Engineer: The target is hydroxyacylglutathione hydrolase from Thermus: MPWRPVGHGVEALYLATPLGRRVGYGVYVYRYRWLLVDTGPPKARPFAPEAEGALLTHAHEDHAGGASRLGLPVYGSALTAALVAAPKPLRLYRRLVWGNPRPARVEVAERVGPLHLLPTPGHAPDHVALYDPGAGLLFGGDLFLGVRASLATPGFDLQALLQSLRRVLALKPRAFFCAHAGALQAPLEALQAKLDFLERKREEALRLKARGLTPKEALQRLFGGESPLALLSGGEMSRLAFVEALMMES

The starting minibinder is: MELADQFEILIMKYPKNFAFLIKAVNVMEKNIDEGKTSEDLIKKLRKAAKDYGADQAALDDLEALF

Folding the sequences together gives this model.
């Protein structure tokens, strides 16, 4: 797939593994000025970066998987750097979907050129957004994913996600580039809608808990059932885990 | 060849058995988590093949990995 302009001097490259291509599921790498945002999955076809460095939003394999192959400086947060230097063994389904990441050296940075690394935990503890304050551009990684995104993975933290969304909204970005959804058409509306969705679902879930419903019963009421992805992941990625997070008090 | 690459080959070879092969990935991971034997794994894979109506060739190729 070729690099495609997506506005604001940003180019996008959509990467998928063979299985990902069959099911229509991939990830974006962005290019802005001489910098890449993320590096794609381990099993993606090599691409010519035509860049001088790469910044990681976080260490998940679909974002950091190309870091060992670029031949360029790779930058990230301290936690991302530690995780990428010594990747944990991945469960089989993750290796099937994205591939098996190799260790890579990541330099710790708080800024590279115009891009600031802003801590935005919630999706994962090491997650950062990349922000150019002069241009009002934000590379959100997996902060957004979708207004109604309702899956949790290990390391998901609802309170951190809510706080990160509020922080990003306060920046009033002119453009927002999601790693899975692409460039958002109306970023402030989309981000606000996601925040509103999460707050409303949390309120609903807590009322169901107060009425004595289990997370499994609440899952049925709130979402009509489990995601098919829970089957593939053996429950590691699930709506049930998301509902459990919604039902946590204090 | 890594196990995930072998599963990918099987999925591409047996497209009609996609649901069975995805279930098999799940079964394999659960078997590893529980520390169970290859005999237990094979029994579970055969049950899944029966439940999903999988082609015998797909099951045979899957069992050959173990």
């Amino acid at each position: 797939m070729p690099w495609r302009p997506v506005g604001h001097g940003v180019e996008a490259l959509y990467l998928a593994t063979p299985l990902g291509r069959r099911v229509g599921y991939g990830v974006y790498v962005y290019r802005y000025r001489w910098l890449l945002v993320d590096t794609g999955p381990p099993k993606a076809r090599p691409f010519a970066p035509e860049a001088e460095g790469a910044l990681l939003t976080h260490a998940h394999e679909d974002h950091a998987g190309g870091a060992s192959r670029l031949g360029l400086p790779v930058y990230g947060s301290a936690l991302t750097a530690a995780l990428v230097a010594a990747p944990k063994p991945l469960r089989l389904y993750r290796r099937l979907v994205w591939g098996n990441p190799r260790p890579a050296r990541v330099e710790v940075a708080e800024r590279v050129g115009p891009l600031h690394l802003l801590p935005t935990p919630g999706h994962a503890p090491d997650h950062v957004a990349l922000y150019d304050p002069g241009a009002g551009l934000l590379f959100g990684g997996d902060l957004f994913l979708g207004v109604r995104a309702s899956l949790a993975t290990p390391g998901f933290d609802l309170q951190a996600l809510l706080q990160s969304l509020r922080r990003v909204l306060a920046l009033k970005p002119r453009a927002f580039f999601c790693a899975h959804a692409g460039a958002l058409q109306a970023p402030l509306e989309a981000l606000q809608a996601k925040l509103d969705f999460l707050e409303r679902k949390r309120e609903e879930a807590l009322r169901l808990k107060a009425r004595g419903l289990t997370p499994k019963e609440a899952l049925q009421r709130l979402f009509g059932g489990e995601s098919p992805l829970a089957l593939l992941s053996g429950g590691e990625m699930s709506r049930l885990a998301f509902v459990e997070a919604l039902m946590m008090e204090s | 060849m890594e196990l995930a690459d072998q599963f990918e080959i099987l999925i591409m070879k047996y497209p009609k058995n996609f649901a069975f092969l995805i279930k098999a990935v799940n079964v394999m991971e659960k078997n590893i988590d529980e520390g169970k034997t290859s005999e237990d794994l094979i029994k579970k894979l055969r049950k899944a093949a029966k439940d999903y109506g999988a082609d015998q060739a797909a099951l045979d190729d899957l069992e050959a990995l173990f």

Analyst: All structures and effects on binding here are computed from predicted interfaces, not measured.

Engineer: What would you expect E29Q in the binder to do to binding strength?

Analyst: Probably strengthen it, so this variant becomes the template. In helix 2, E29 forms a salt bridge with target R91 and hydrogen bonds to the backbone of target L92 and Y93. Q29 keeps only the packing against R91 and the bond to L92, so the contacts don't explain the gain.

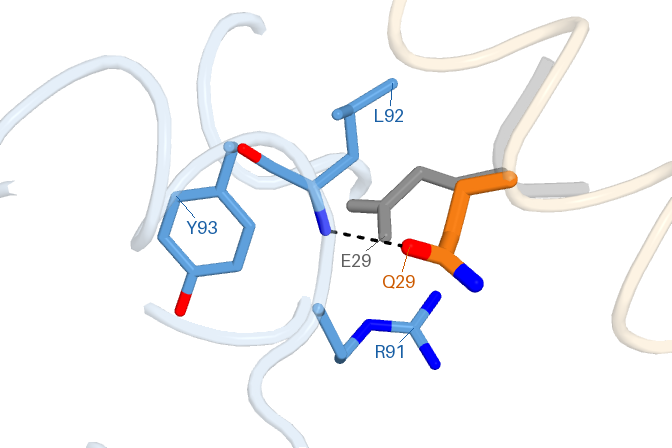
E29Q beside target R91, L92 and Y93, with the old side chain gray, the new one orange and target residues blue. Here and below, any dashes link polar atoms that lie close in one sampled model; the text goes by what most predictions agree on, which may be fewer bonds.

Engineer: Explain briefly how P15V changes binding.

Analyst: It is predicted to erode binding severely. The backbone of loop residue P15 hydrogen bonds to target R22, whereas with valine the binder has no reliable placement. Proline's rigidity may shape the turn between helices 1 and 2.

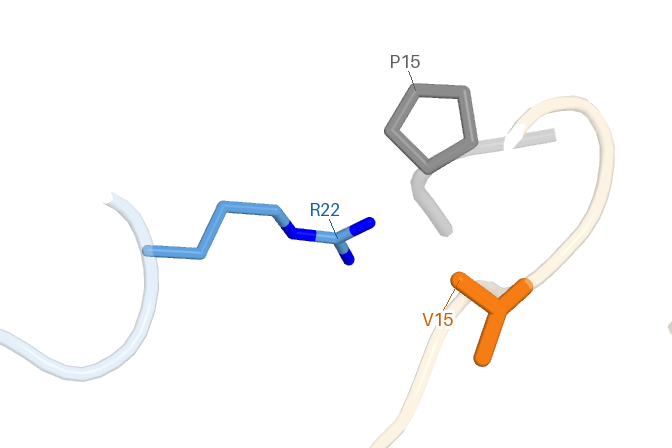
P15V near target R22, with the old binder laid onto the new pose.

Engineer: Does M12Y reduce the binder's hold on the target?

Analyst: Yes, the predicted hold is reduced. Either side chain rests on target P18 from helix 1, but with tyrosine, binder E8 stops packing there. The bulky ring may fit less easily than flexible methionine.

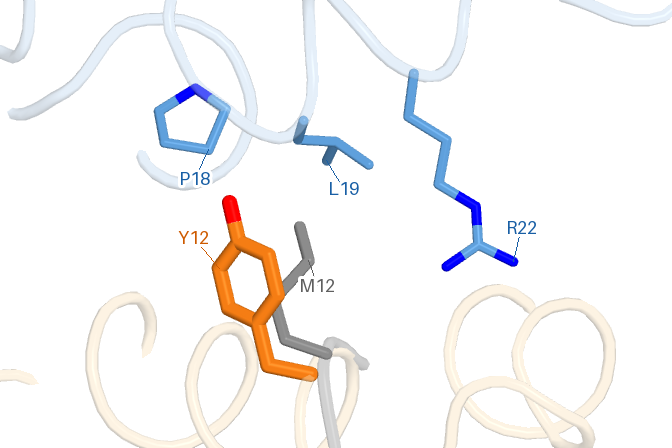
M12Y with target P18, L19 and R22.

Engineer: What should D33N do to binding, if anything?

Analyst: The prediction is weaker binding. D33, in helix 2, pairs with the positive charge of target R91, while neutral asparagine finds no lasting contact. Binder M12 also leaves target P18. The charge appears to matter.

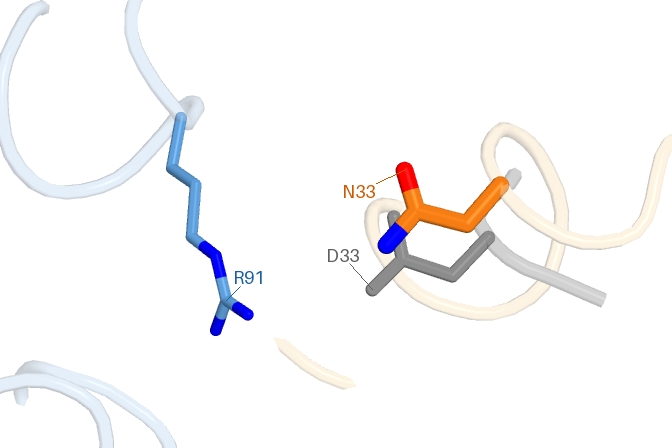
D33N beside target R91.

Engineer: How does D33W change binding?

Analyst: It erodes predicted binding. Tryptophan lies against target R91, but that packing seems a poor substitute for the salt bridge.

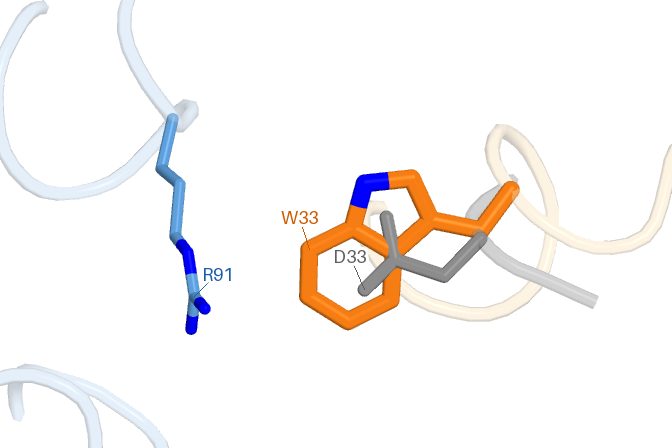
D33W beside target R91.

Engineer: Does F18H/N26H loosen the hold?

Analyst: Yes, the modelled hold is far weaker. In helix 2, F18 covers target L19 and R22. H18 still meets R22 and hydrogen bonds to it but leaves L19, and binder P15 loses its bond to R22. N26 bonds to the target backbone at L231 and G234; H26 keeps the former bond and merely rests against G234. Neither change can be blamed alone.

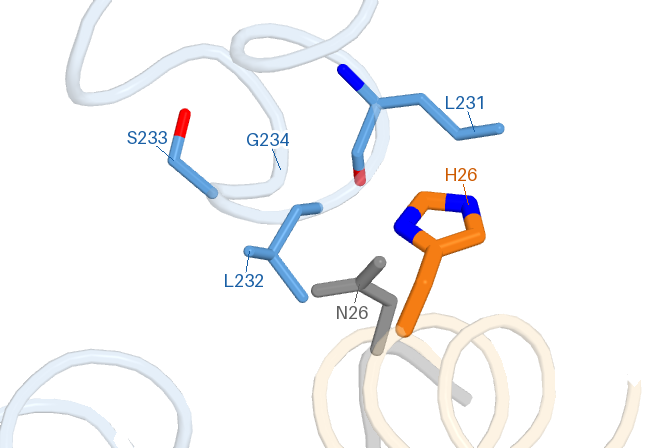
N26H with target L231, L232, S233 and G234.

Engineer: What would you expect from I11R?

Analyst: Much weaker predicted binding. I11, in helix 1, packs against target L96, and the arginine variant has no dependable pose. A long, charged side chain probably suits this hydrophobic spot badly.

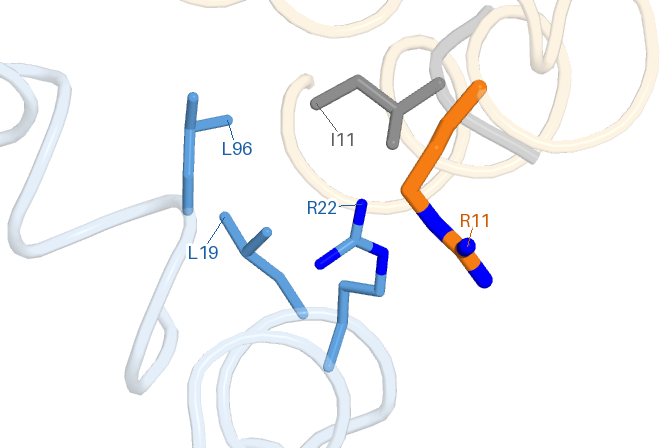
I11R with target L19, R22 and L96.

Engineer: Describe how A4Q/I11W affects binding.

Analyst: It lowers computed binding. In helix 1, A4 touches target R95, whereas Q4 reaches target K43 and L96, bonding to the latter's backbone. W11 trades target L96 for P18 and L19. Binder F7 shifts from target L92 to L96, and binder E2 loses target R95. The larger side chains may together reseat the helix.

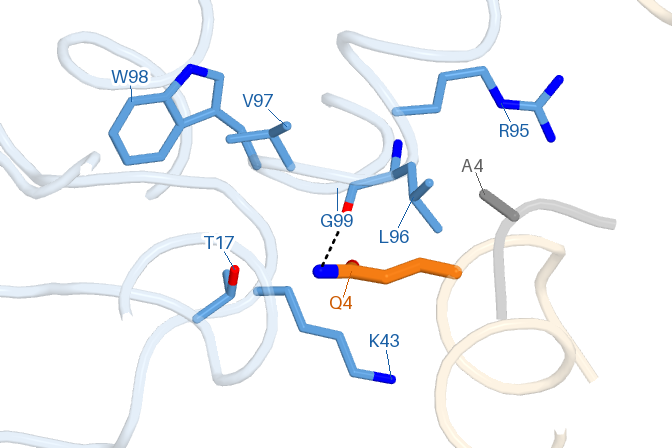
A4Q among target residues including K43, R95 and L96.

Engineer: Does E2F/A4R/M12I/I22V reduce the hold?

Analyst: Yes, the predicted hold drops sharply, and no reliable pose emerges. In the template, E2 and A4 meet target R95, M12 meets target P18, and I22 meets target L232. Removing an acid and adding a positive charge near R95 could be unfavorable, but the individual effects can't be separated.

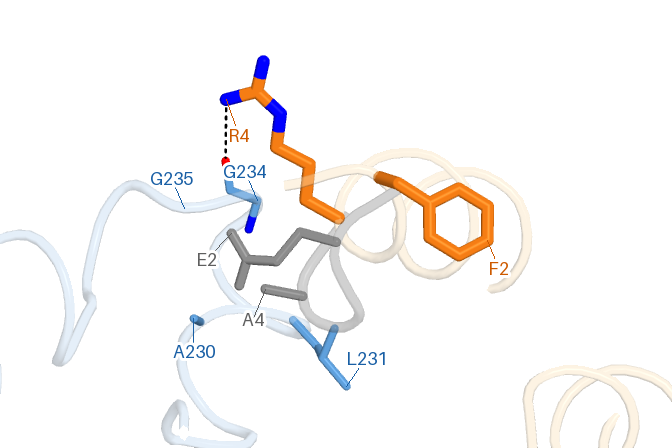
A4R and E2F with target A230, L231, G234 and G235, the old binder laid onto the new pose.

Engineer: What would E2D/F7I/K43R/K47E do to binding strength?

Analyst: It is expected to strengthen it, and this becomes the template. Near the binder's N terminus, D2 keeps the salt bridge to target R95 with less packing. I7 gives up F7's contact with target L92, while binder A4 gains target L96. Binder positions 43 and 47, in helix 3, have no steady target contact before or after. Which change helps is unclear.

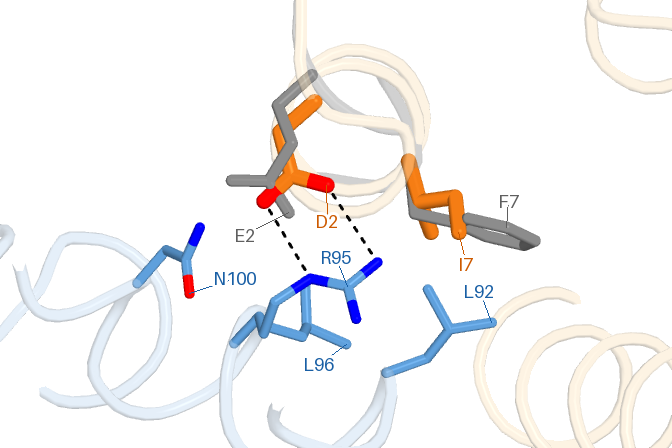
E2D and F7I with target L92, R95, L96 and N100.

Engineer: How does I7F/M28T change binding?

Analyst: It boosts predicted binding, so both changes join the template. The restored F7 just grazes target L96, where I7 has no regular partner. In helix 2, T28 sits against target L92, as methionine does. Such small differences don't account for the gain.

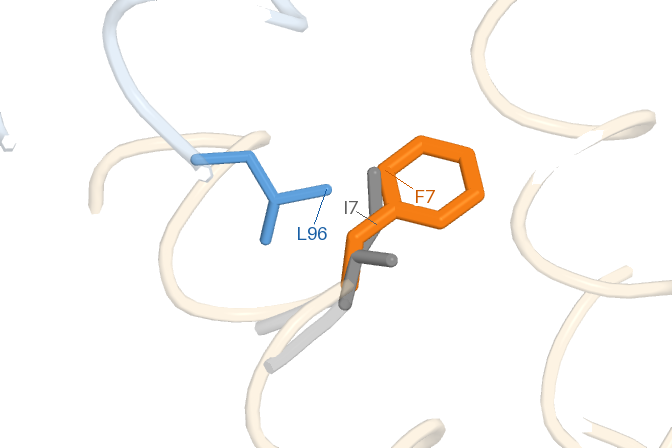
I7F beside target L96.

Engineer: Does I11V/T28D weaken the hold?

Analyst: Yes, the computed hold is greatly reduced. The shorter V11 loses target L96 and only brushes L19 and R22, while D28 hardly reaches target L92. Binder N26 gains a bond to the backbone of target L232, but binder D2 stops packing against target R95. Poorer cover of the leucines may be responsible, through either change or both.

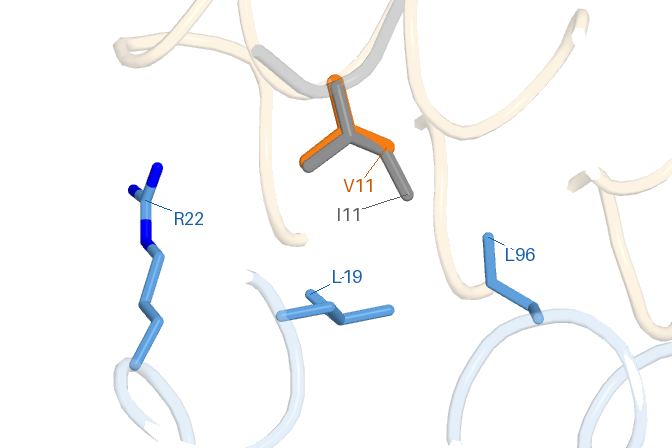
I11V with target L19, R22 and L96.

Engineer: What do you expect of E8L/I11E/Q29F/D33G?

Analyst: Far weaker predicted binding, with no trustworthy placement. The changes remove the acids that pair with target K43 and R91, the glutamine that bonds to target L92, and the isoleucine against target L96. Any of these losses could contribute.

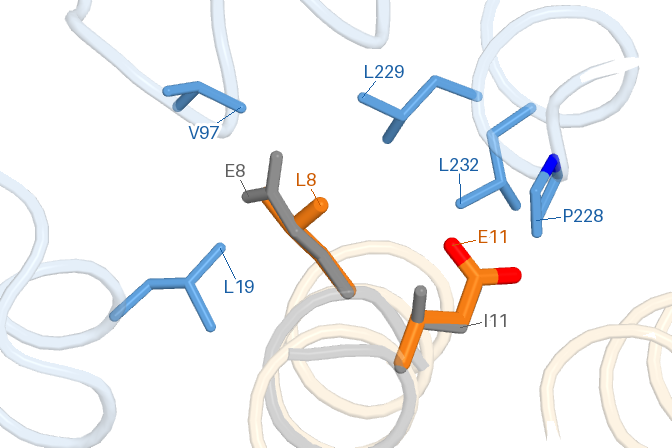
E8L and I11E with target L19, V97, P228, L229 and L232, the old binder laid onto the new pose.

Engineer: How does Q29E alter binding in this template?

Analyst: It erodes modelled binding heavily. Glutamate adds packing against target L92 and a bond to the backbone of target Y93, though without its original salt bridge to R91, and binder N26 loses its bond to target G234. Both comparisons favor glutamine, perhaps because tucking a charge into this site is costly.

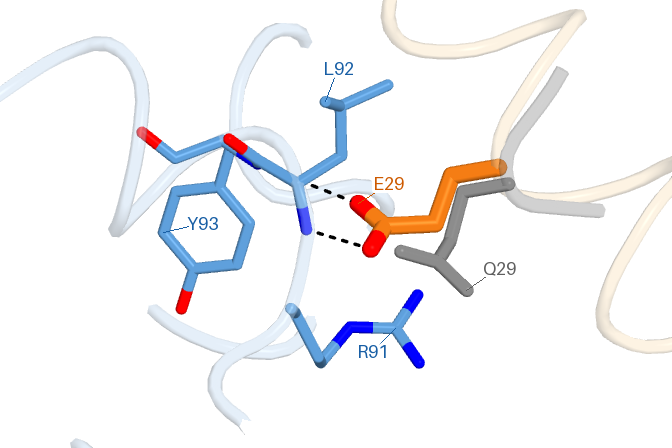
Q29E with target R91, L92 and Y93.

Engineer: Does D33W reduce the hold of the current template?

Analyst: Yes, the predicted loss is large. Packing again replaces the salt bridge to target R91, and this time binder D2 also stops resting against target R95. That supports a need for the acid.

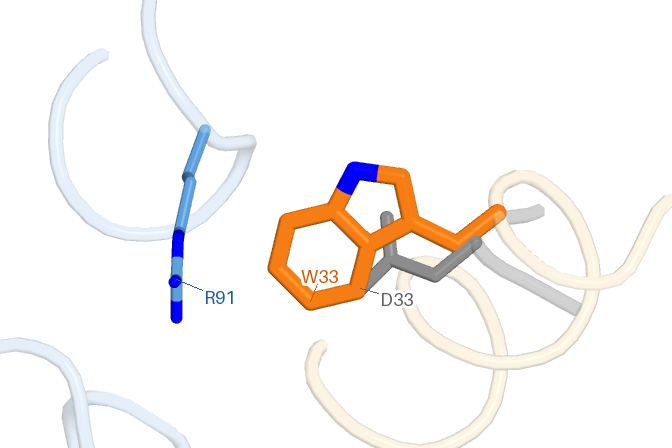
D33W next to target R91.

Engineer: What would E8F do to binding, if anything?

Analyst: It is expected to weaken it greatly. From helix 1, E8 touches target P18 and pairs with target K43. Phenylalanine keeps P18 and adds target L19, but the extra hydrophobic contact apparently can't repay the lost salt bridge.

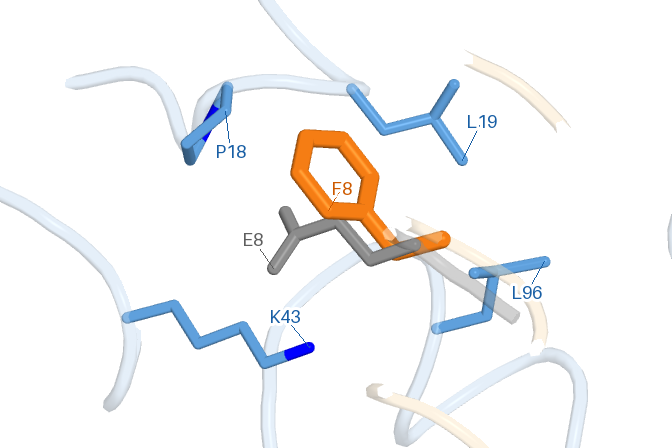
E8F with target P18, L19, K43 and L96.

Engineer: Explain how M12K/I32E/K36R/S38K changes binding.

Analyst: It erodes predicted binding. M12 lies across target P18 and L19 in this template, while lysine scarcely meets P18. Binder positions 32, 36 and 38, running from helix 2 through a loop into helix 3, make no lasting target contact either way. The lost methionine packing is a plausible cause, though not an isolated one.

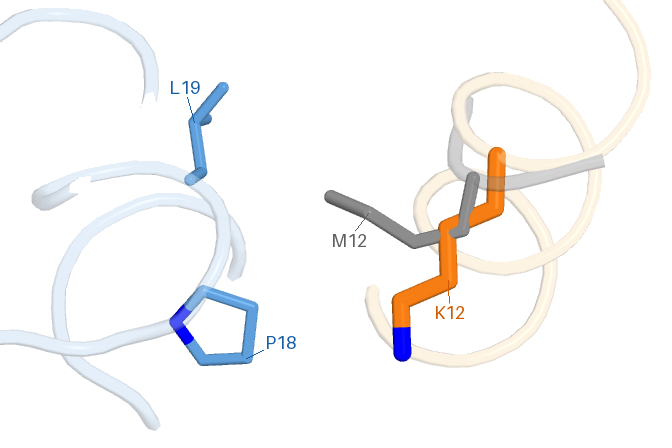
M12K with target P18 and L19.

Engineer: Which variant ranks highest overall?

Analyst: The one carrying E2D/M28T/E29Q/K43R/K47E. It has a confidently modelled interface and is predicted to bind far better than the start. Its sequence is: MDLADQFEILIMKYPKNFAFLIKAVNVTQKNIDEGKTSEDLIRKLREAAKDYGADQAALDDLEALF

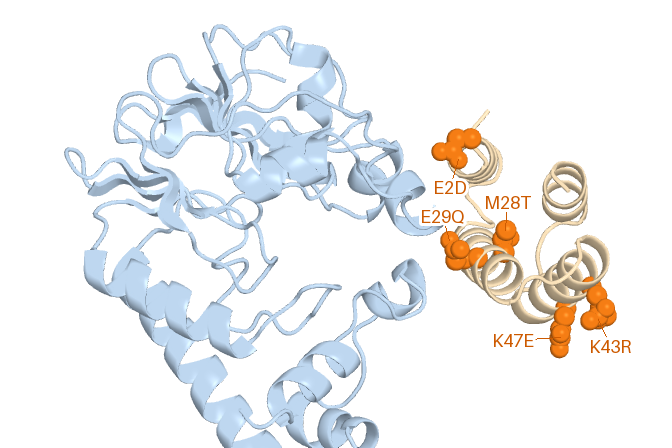
The whole final complex, with the target pale blue, the binder pale orange and side chains that differ from the start as orange spheres.

Engineer: What does this target want from a binder?

Analyst: The predictions favor a hydrophobic face on helices 1 and 2, with I11 against target L96, M12 against target P18 and L19, and F18 against target L19 and R22. Binder L3, I22 and V25 extend that face, although none is varied alone. Proline is preferred at binder position 15, between the helices.

Around that face, they favor acids at binder positions 2, 8 and 33, opposite target R95, K43 and R91 respectively, with the clearest evidence at 8 and 33. Neutral amides appear to suit the target's backbone: binder Q29 at L92 and, less certainly, binder N26 at L231 and G234. Small, uncharged residues at binder positions 4 and 28 are supported only by combined changes.

They disfavor charge at binder positions 11 and 29, tyrosine at 12, and trading the salt bridges at 8 or 33 for aromatic packing. As Q29E shows, added contacts need not mean stronger predicted binding.